An exposed phenylalanine on a helix, beside the open edge of a β-sheet, marks this site on the chemotaxis response regulator CheY from Tistlia consotensis.

The target sequence is: MNEVAVVIADDDESQRREIAEFLDRLGVSHAEACDGGEAKKLFTEMQPKIVLLDMNMPKIDGVEAFRWMREQDSRAKIILMSGYMNRVREANESELGAFAVVEKPIPLRTLGQFIKNVLSGRVPA

The starting design, a 66-residue minibinder, is: MIRIRRVKREEAGRIIEKLEEFAKENPEAKFYTDPYEDTVYIMLNDHPALHKLFEEVLEEVRKELQ

Folding the sequences together gives this model.
Amino acid sequence: MNEVAVVIADDDESQRREIAEFLDRLGVSHAEACDGGEAKKLFTEMQPKIVLLDMNMPKIDGVEAFRWMREQDSRAKIILMSGYMNRVREANESELGAFAVVEKPIPLRTLGQFIKNVLSGRVPA
Amino acid sequence: MIRIRRVKREEAGRIIEKLEEFAKENPEAKFYTDPYEDTVYIMLNDHPALHKLFEEVLEEVRKELQ
């Protein structure tokens, strides 16, 4: 069984690769998914502590994938990546009860430090 | 939920000032800033009133800068 710390679920190949390369530089193990179906499969197979989840993946929306993963293992910390930060989108995303949401474009330095703190158990609720 | 938001450096001053004022009266509300080039990333802890304040101040600042 190959476990990873982070699963990256994002249909934007350029953004997904950029995040993956940054996590490589930080020494953080990861796996990549380009849609919700792959994300669910990797979640089960790799047992990640963190999932970076894009809210608009093709074929399976991010909300469906989020709820499925939460039902499987409530211990994983799901971080939403969102390109729209208006009141309607914010309210919908808050109702999901994810661990965190990060506004796009993704701030690699800030996100990387946040991920490392979460993995070490140093992020207060 | 925790929110990592992004603003322009010219927008950040007033936002940070208001968040600091709020945090003085609301010790459970916490935020952190990470300036980078022409932007500032602001991390807001899981505090709904803090989130609402952030959005209201941001709207005000953006209207004034247009």

All structures and outcomes described here come from computation, not from measurements of binding.

The binder's first strand pairs with the target's backbone from Phe99 to Glu103, alongside that phenylalanine, Phe114. Each trial makes one substitution in the baseline, the best design so far, and only an improvement is carried forward.

The first trial, E55V, alters a glutamate on the binder's second helix that rests against the like-charged target Glu90. The predicted effect is negative. Valine hardly reaches the target, binder Arg3 trades its salt bridge to target Glu90 for one to Glu93, and binder Arg5 leaves target Met85. Disturbing these neighbors may cost more than relieving the repulsion gains.

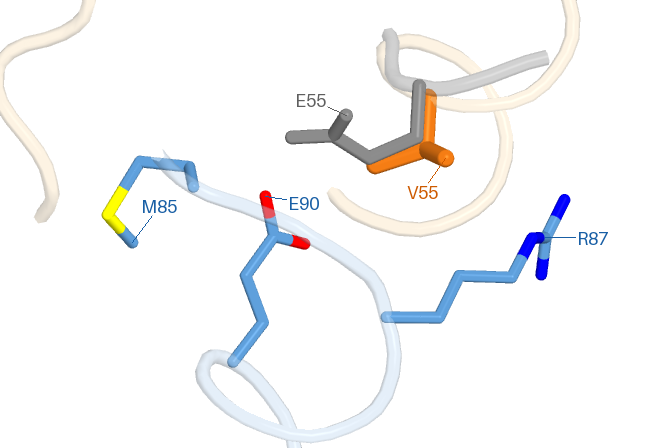
E55V near target Met85, Arg87 and Glu90, with the old side chain gray, the new one orange and target residues blue. Each close-up shows one of several predicted models, with close polar atoms joined by dashes; the text follows the consensus of the predictions, so the two can differ.

E55K reverses the charge of the same glutamate next to target Glu90. This is computed to be unfavorable. Lysine does form a salt bridge with Glu90, but binder Glu59 loses its own with target Arg87, and binder Arg5 again leaves target Met85. The new ion pair apparently fails to repay the losses around it.

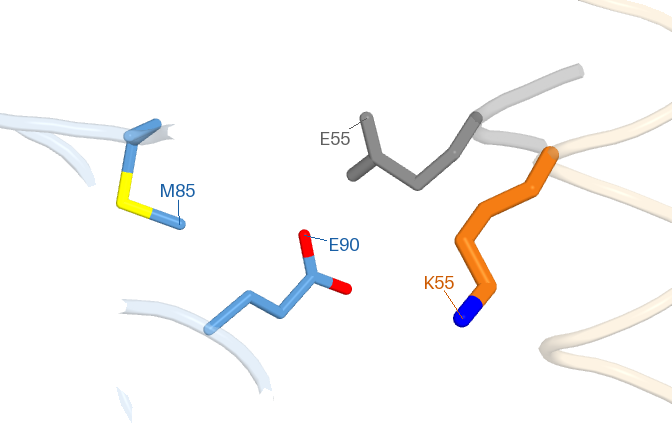
E55K with target Met85 and Glu90.

E55F puts an aromatic ring in place of the carboxylate facing target Glu90. It is predicted to be severely damaging. No reliable bound arrangement emerges, so contacts cannot explain the result, and the binder keeps Glu55.

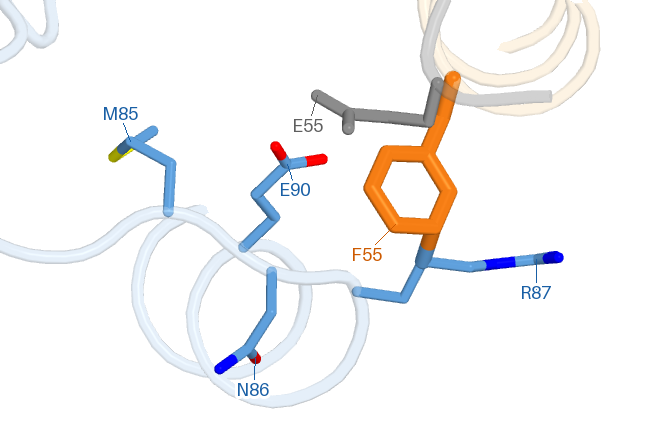
E55F beside target Met85, Asn86, Arg87 and Glu90.

On the binder's first strand, I2T replaces an isoleucine that shares backbone hydrogen bonds with target Phe99 and Val101 and lies against Phe99, Ala100 and Phe114. The substitution is predicted to weaken binding greatly, and the binder can no longer be placed with confidence. Threonine retains the β-branching that suits a strand, so the loss of nonpolar surface is the likelier cause.

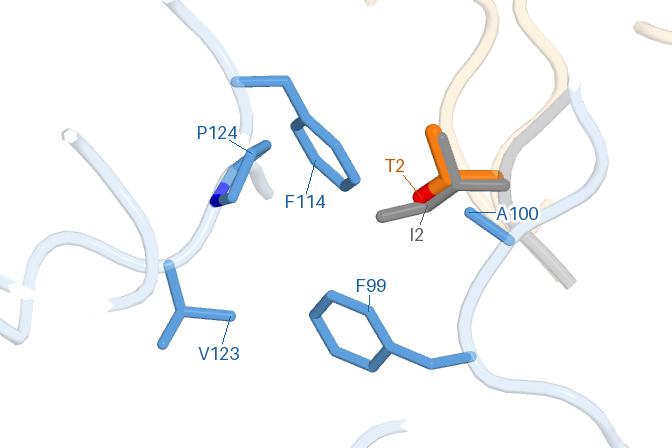
I2T among target Phe99, Ala100 and Phe114.

R3L removes a first-strand arginine that forms a salt bridge with target Glu90, hydrogen-bonds to Ser94 and touches Val101. The predicted effect is strongly positive, and Leu3 enters the baseline. Leucine keeps only the Val101 contact, while binder Tyr36, Tyr41 and Met43 gain packing against target Pro107, Ile106 and Pro124, respectively. A nonpolar partner for the valine may let the whole sheet settle more closely.

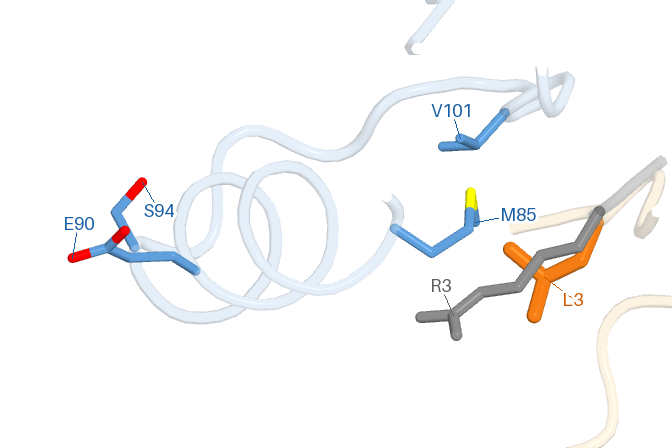
R3L with target Glu90, Ser94 and Val101.

Met43, on the binder's third strand, now touches target Phe114 and Pro124, and M43W enlarges it. The change is computed to be highly unfavorable. Tryptophan keeps both partners and adds target Gln113, so lost contacts are not the explanation; the rigid ring may simply fit poorly here.

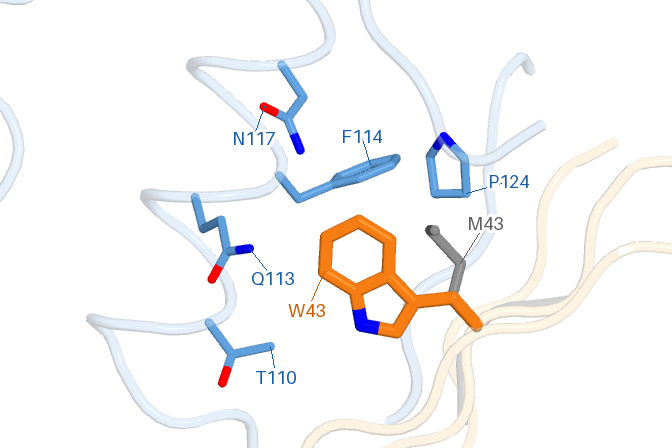
M43W near target Gln113, Phe114 and Pro124.

I4W alters a first-strand isoleucine whose backbone pairs with target Val101 and Glu103 and whose side chain meets Val102 and Phe114. Binding is predicted to weaken. Tryptophan retains these contacts and also reaches target Pro107, Thr110 and Leu111, but binder Asp34 loses its salt bridge to target Arg109, and binder Tyr41 leaves target Ile106. The added bulk plausibly displaces the neighboring strands.

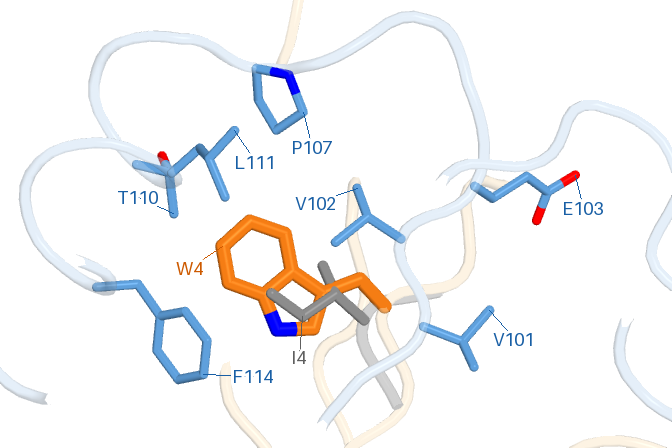
I4W among target Val102, Pro107, Thr110, Leu111 and Phe114.

At the binder's N-terminus, M1P replaces a methionine that touches only target Val101 in the baseline. The substitution is predicted to be advantageous and is carried forward with Leu3. Proline nestles against target Ser94, Ala100 and Val101, and its compact ring may help order the entry to the paired strand.

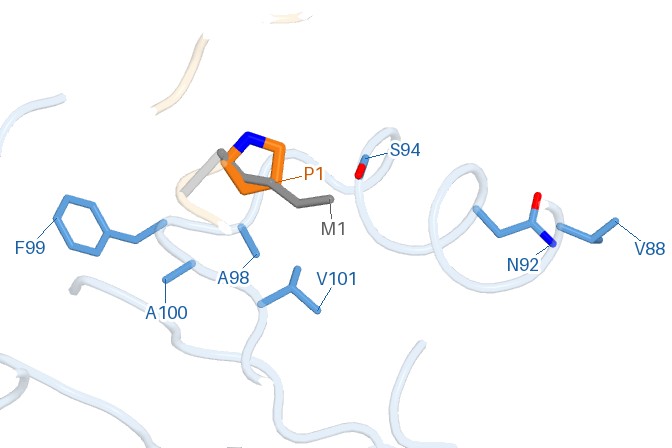
M1P beside target Ser94, Ala100 and Val101.

L3N exchanges the binder's leucine, now resting on target Glu90 and Val101, for a polar amide. The result is computed to be unfavorable. Asparagine gives up that packing for a hydrogen bond to target Asn92, and binder Arg5 loses a salt bridge to target Glu90. As with the original arginine, polar bonding seems to be worth less here than leucine's nonpolar fit.

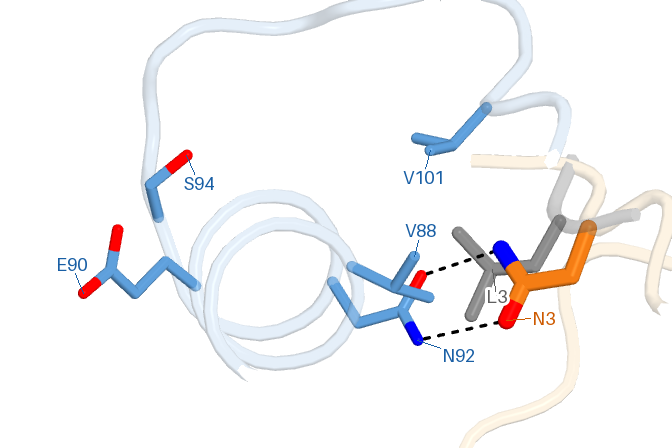
L3N with target Glu90, Asn92 and Val101.

D34E lengthens a second-strand aspartate that holds a salt bridge with target Arg109 and a hydrogen bond with Thr110. Its predicted effect is negative. Glutamate makes the same interactions, leaving the difference unexplained, although a more flexible side chain may cost more to hold in place.

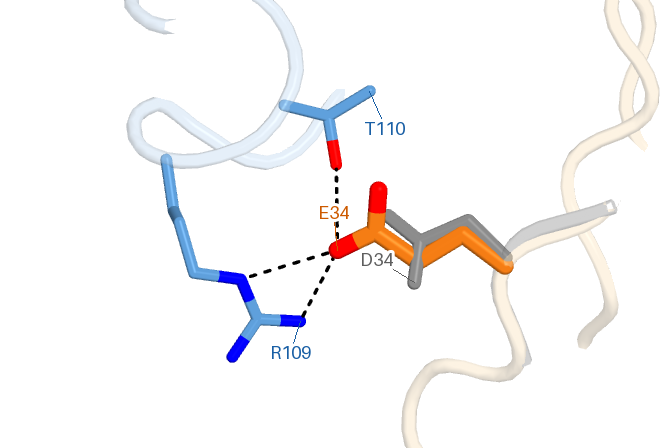
D34E facing target Arg109 and Thr110.

P1V substitutes valine for the binder's proline, which lies against target Ser94, Ala100 and Val101. This is predicted to weaken binding. Valine touches target Ala98 and Ala100 instead, and the salt bridge from binder Arg5 to target Glu90 disappears. Proline's shape, beyond its nonpolar character, appears to matter.

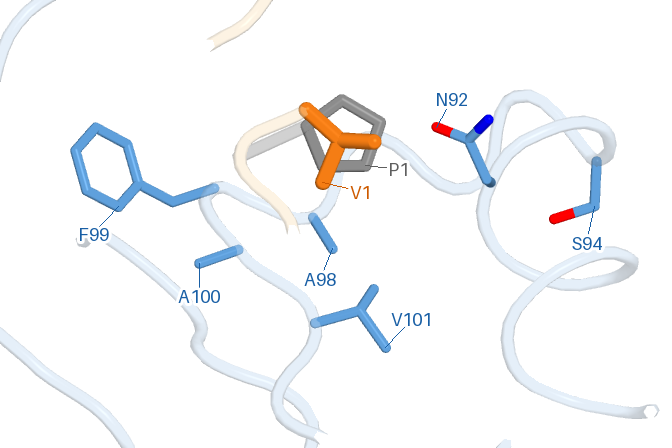
P1V near target Ser94, Ala98, Ala100 and Val101.

M43V shortens the binder side chain that meets target Phe114 and Pro124. It is predicted to be tolerated, with essentially no change, so the baseline retains methionine. Valine only grazes target Thr110, and binder Tyr36 and Tyr41 lose contacts with the target loop from Pro105 to Pro107. Together with the tryptophan trial, this suggests that excess bulk matters more here than lost packing.

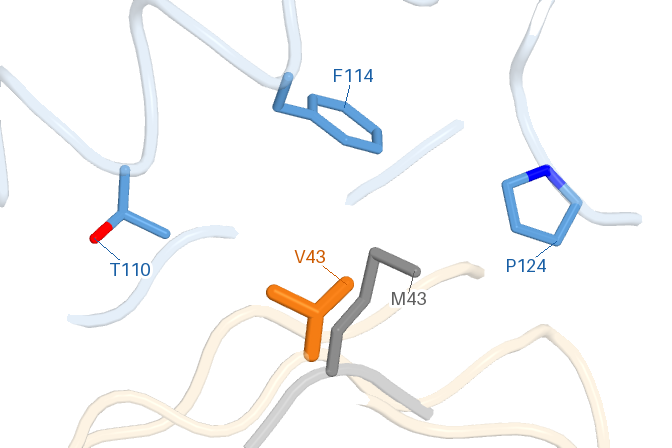
M43V with target Thr110, Phe114 and Pro124.

R6P changes a first-strand arginine that hydrogen-bonds through its backbone to target Glu103, bonds to the backbone of target Pro105 and leans on both. The substitution is computed to be unfavorable. Proline keeps only the packing with Glu103, and binder Tyr36 and Tyr41 again lose loop contacts. Lacking both an amide hydrogen and a long polar side chain, it probably cannot secure this end of the strand.

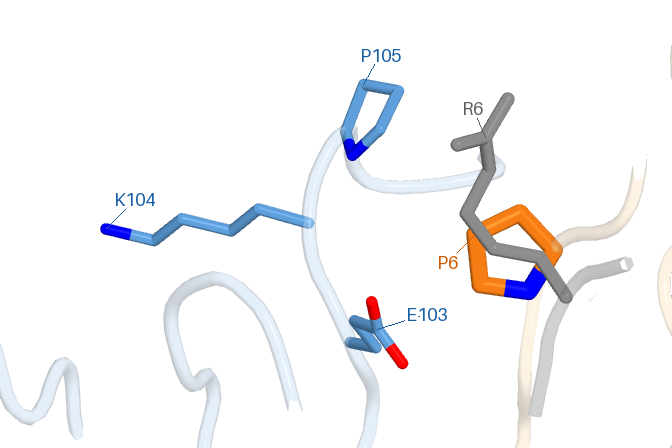
R6P alongside target Glu103, Lys104 and Pro105.

On the binder's third strand, Y41W replaces a tyrosine that hydrogen-bonds to the backbone of target Pro105 and covers Ile106 and Pro107. The predicted effect is negative. Tryptophan contacts Pro107 alone, and binder Arg6, Tyr36 and Met43 also lose packing. Tyrosine's hydroxyl and smaller ring seem better matched to this loop.

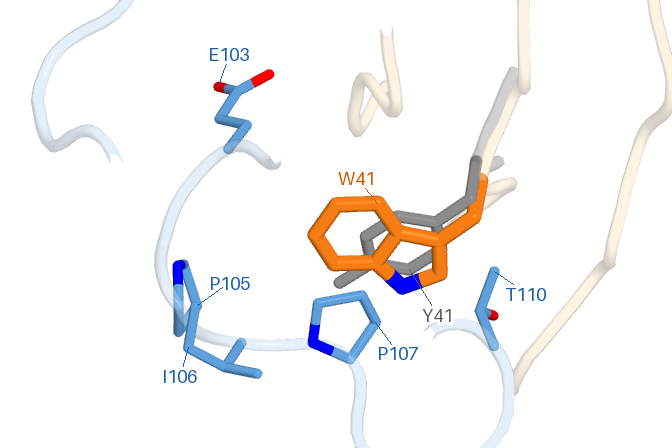
Y41W against target Pro105, Ile106 and Pro107.

I4E introduces a charge where the binder's isoleucine meets target Val102 and Phe114. It is predicted to be very damaging, and no dependable model of the complex results. The likely cause is the cost of stripping water from a carboxylate in nonpolar surroundings.

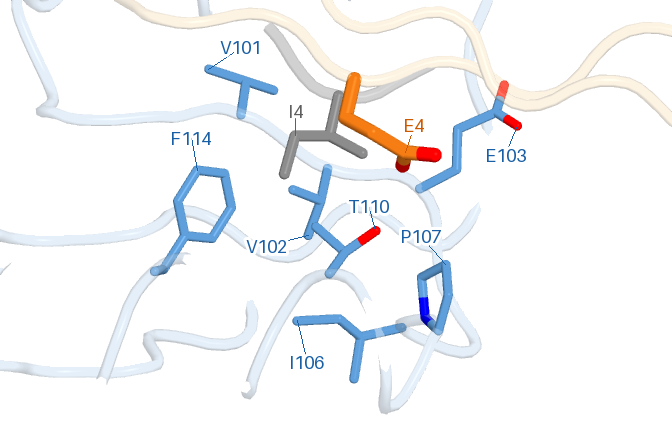
I4E among target Val102, Ile106 and Phe114.

I2W enlarges the binder isoleucine that now sits among target Phe99, Ala100, Phe114 and Val123. The change is computed to be unfavorable. Tryptophan preserves the strand pairing and hydrogen-bonds to the backbone of target Pro124, but its packing with Phe99 is gone, and binder Tyr32, Tyr36 and Tyr41 lose contacts. As at position 4, a large ring may gain locally at the expense of the other strands.

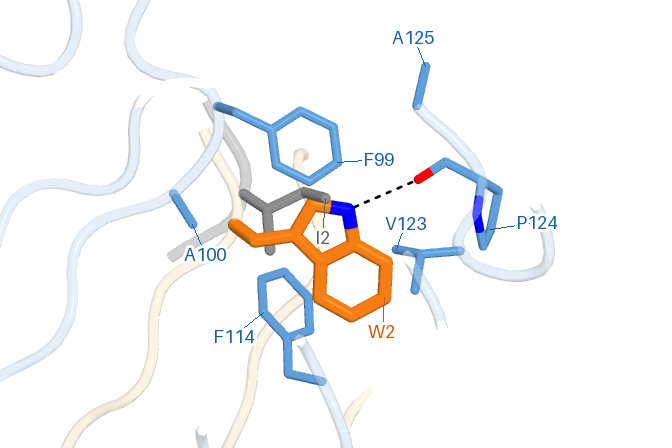
I2W with target Phe99, Ala100, Phe114, Val123 and Pro124.

P1K places a long, charged side chain where the binder's proline contacts target Ser94, Ala100 and Val101. Binding is predicted to weaken sharply. Lysine hydrogen-bonds to the backbone of target Ala91 and Asn92 and still touches Val101, while binder Leu3 and Arg5 both lose target Glu90. The new bonds seem to come with a poorer arrangement of this side of the interface.

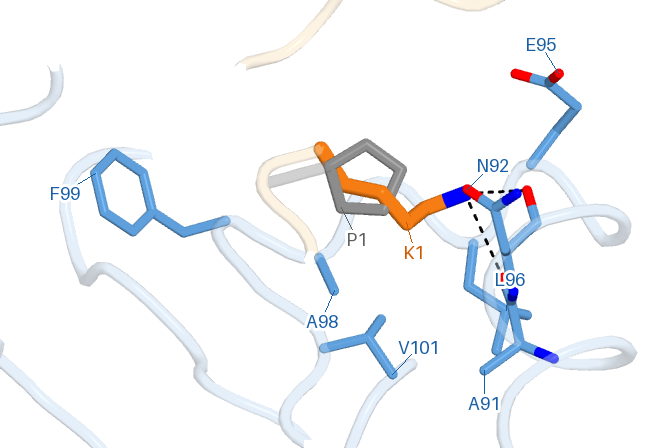
P1K near target Ala91, Asn92 and Val101.

The best design overall carries M1P and R3L. It is computed to be far more favorable than the start, and its interface is modelled with confidence.

Its sequence is: PILIRRVKREEAGRIIEKLEEFAKENPEAKFYTDPYEDTVYIMLNDHPALHKLFEEVLEEVRKELQ

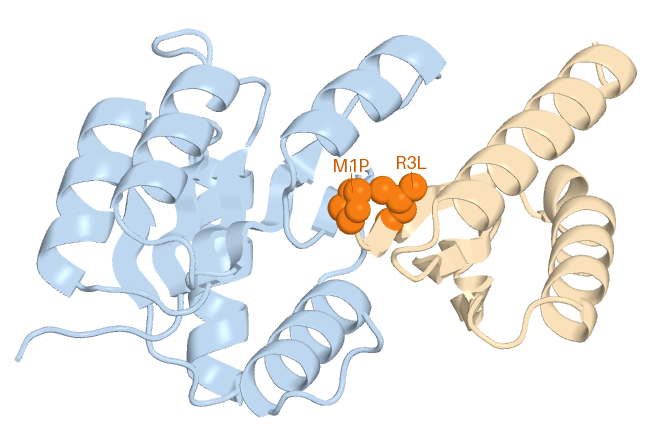
The final complex, with the target pale blue, the binder pale orange and the side chains changed by M1P and R3L as orange spheres.

The predictions favor a binder that extends the target's sheet through the backbone of positions 2, 4 and 6. Isoleucine at binder positions 2 and 4 suits the nonpolar patch around target Phe114, while proline at position 1 and leucine at position 3 cover target Val101. Around this core, the models prefer binder Arg6 and Tyr41 for hydrogen bonding to target Pro105, the short acid Asp34 opposite target Arg109 and Thr110, and Glu55 despite its like-charged neighbor. Binder position 43 accepts methionine or valine.

The same predictions argue against polar or charged side chains at binder positions 1 to 4, proline at position 6, phenylalanine at position 55, and tryptophan at positions 2, 4, 41 and 43. On this target, an added contact is expected to be of little use if it unsettles those around it.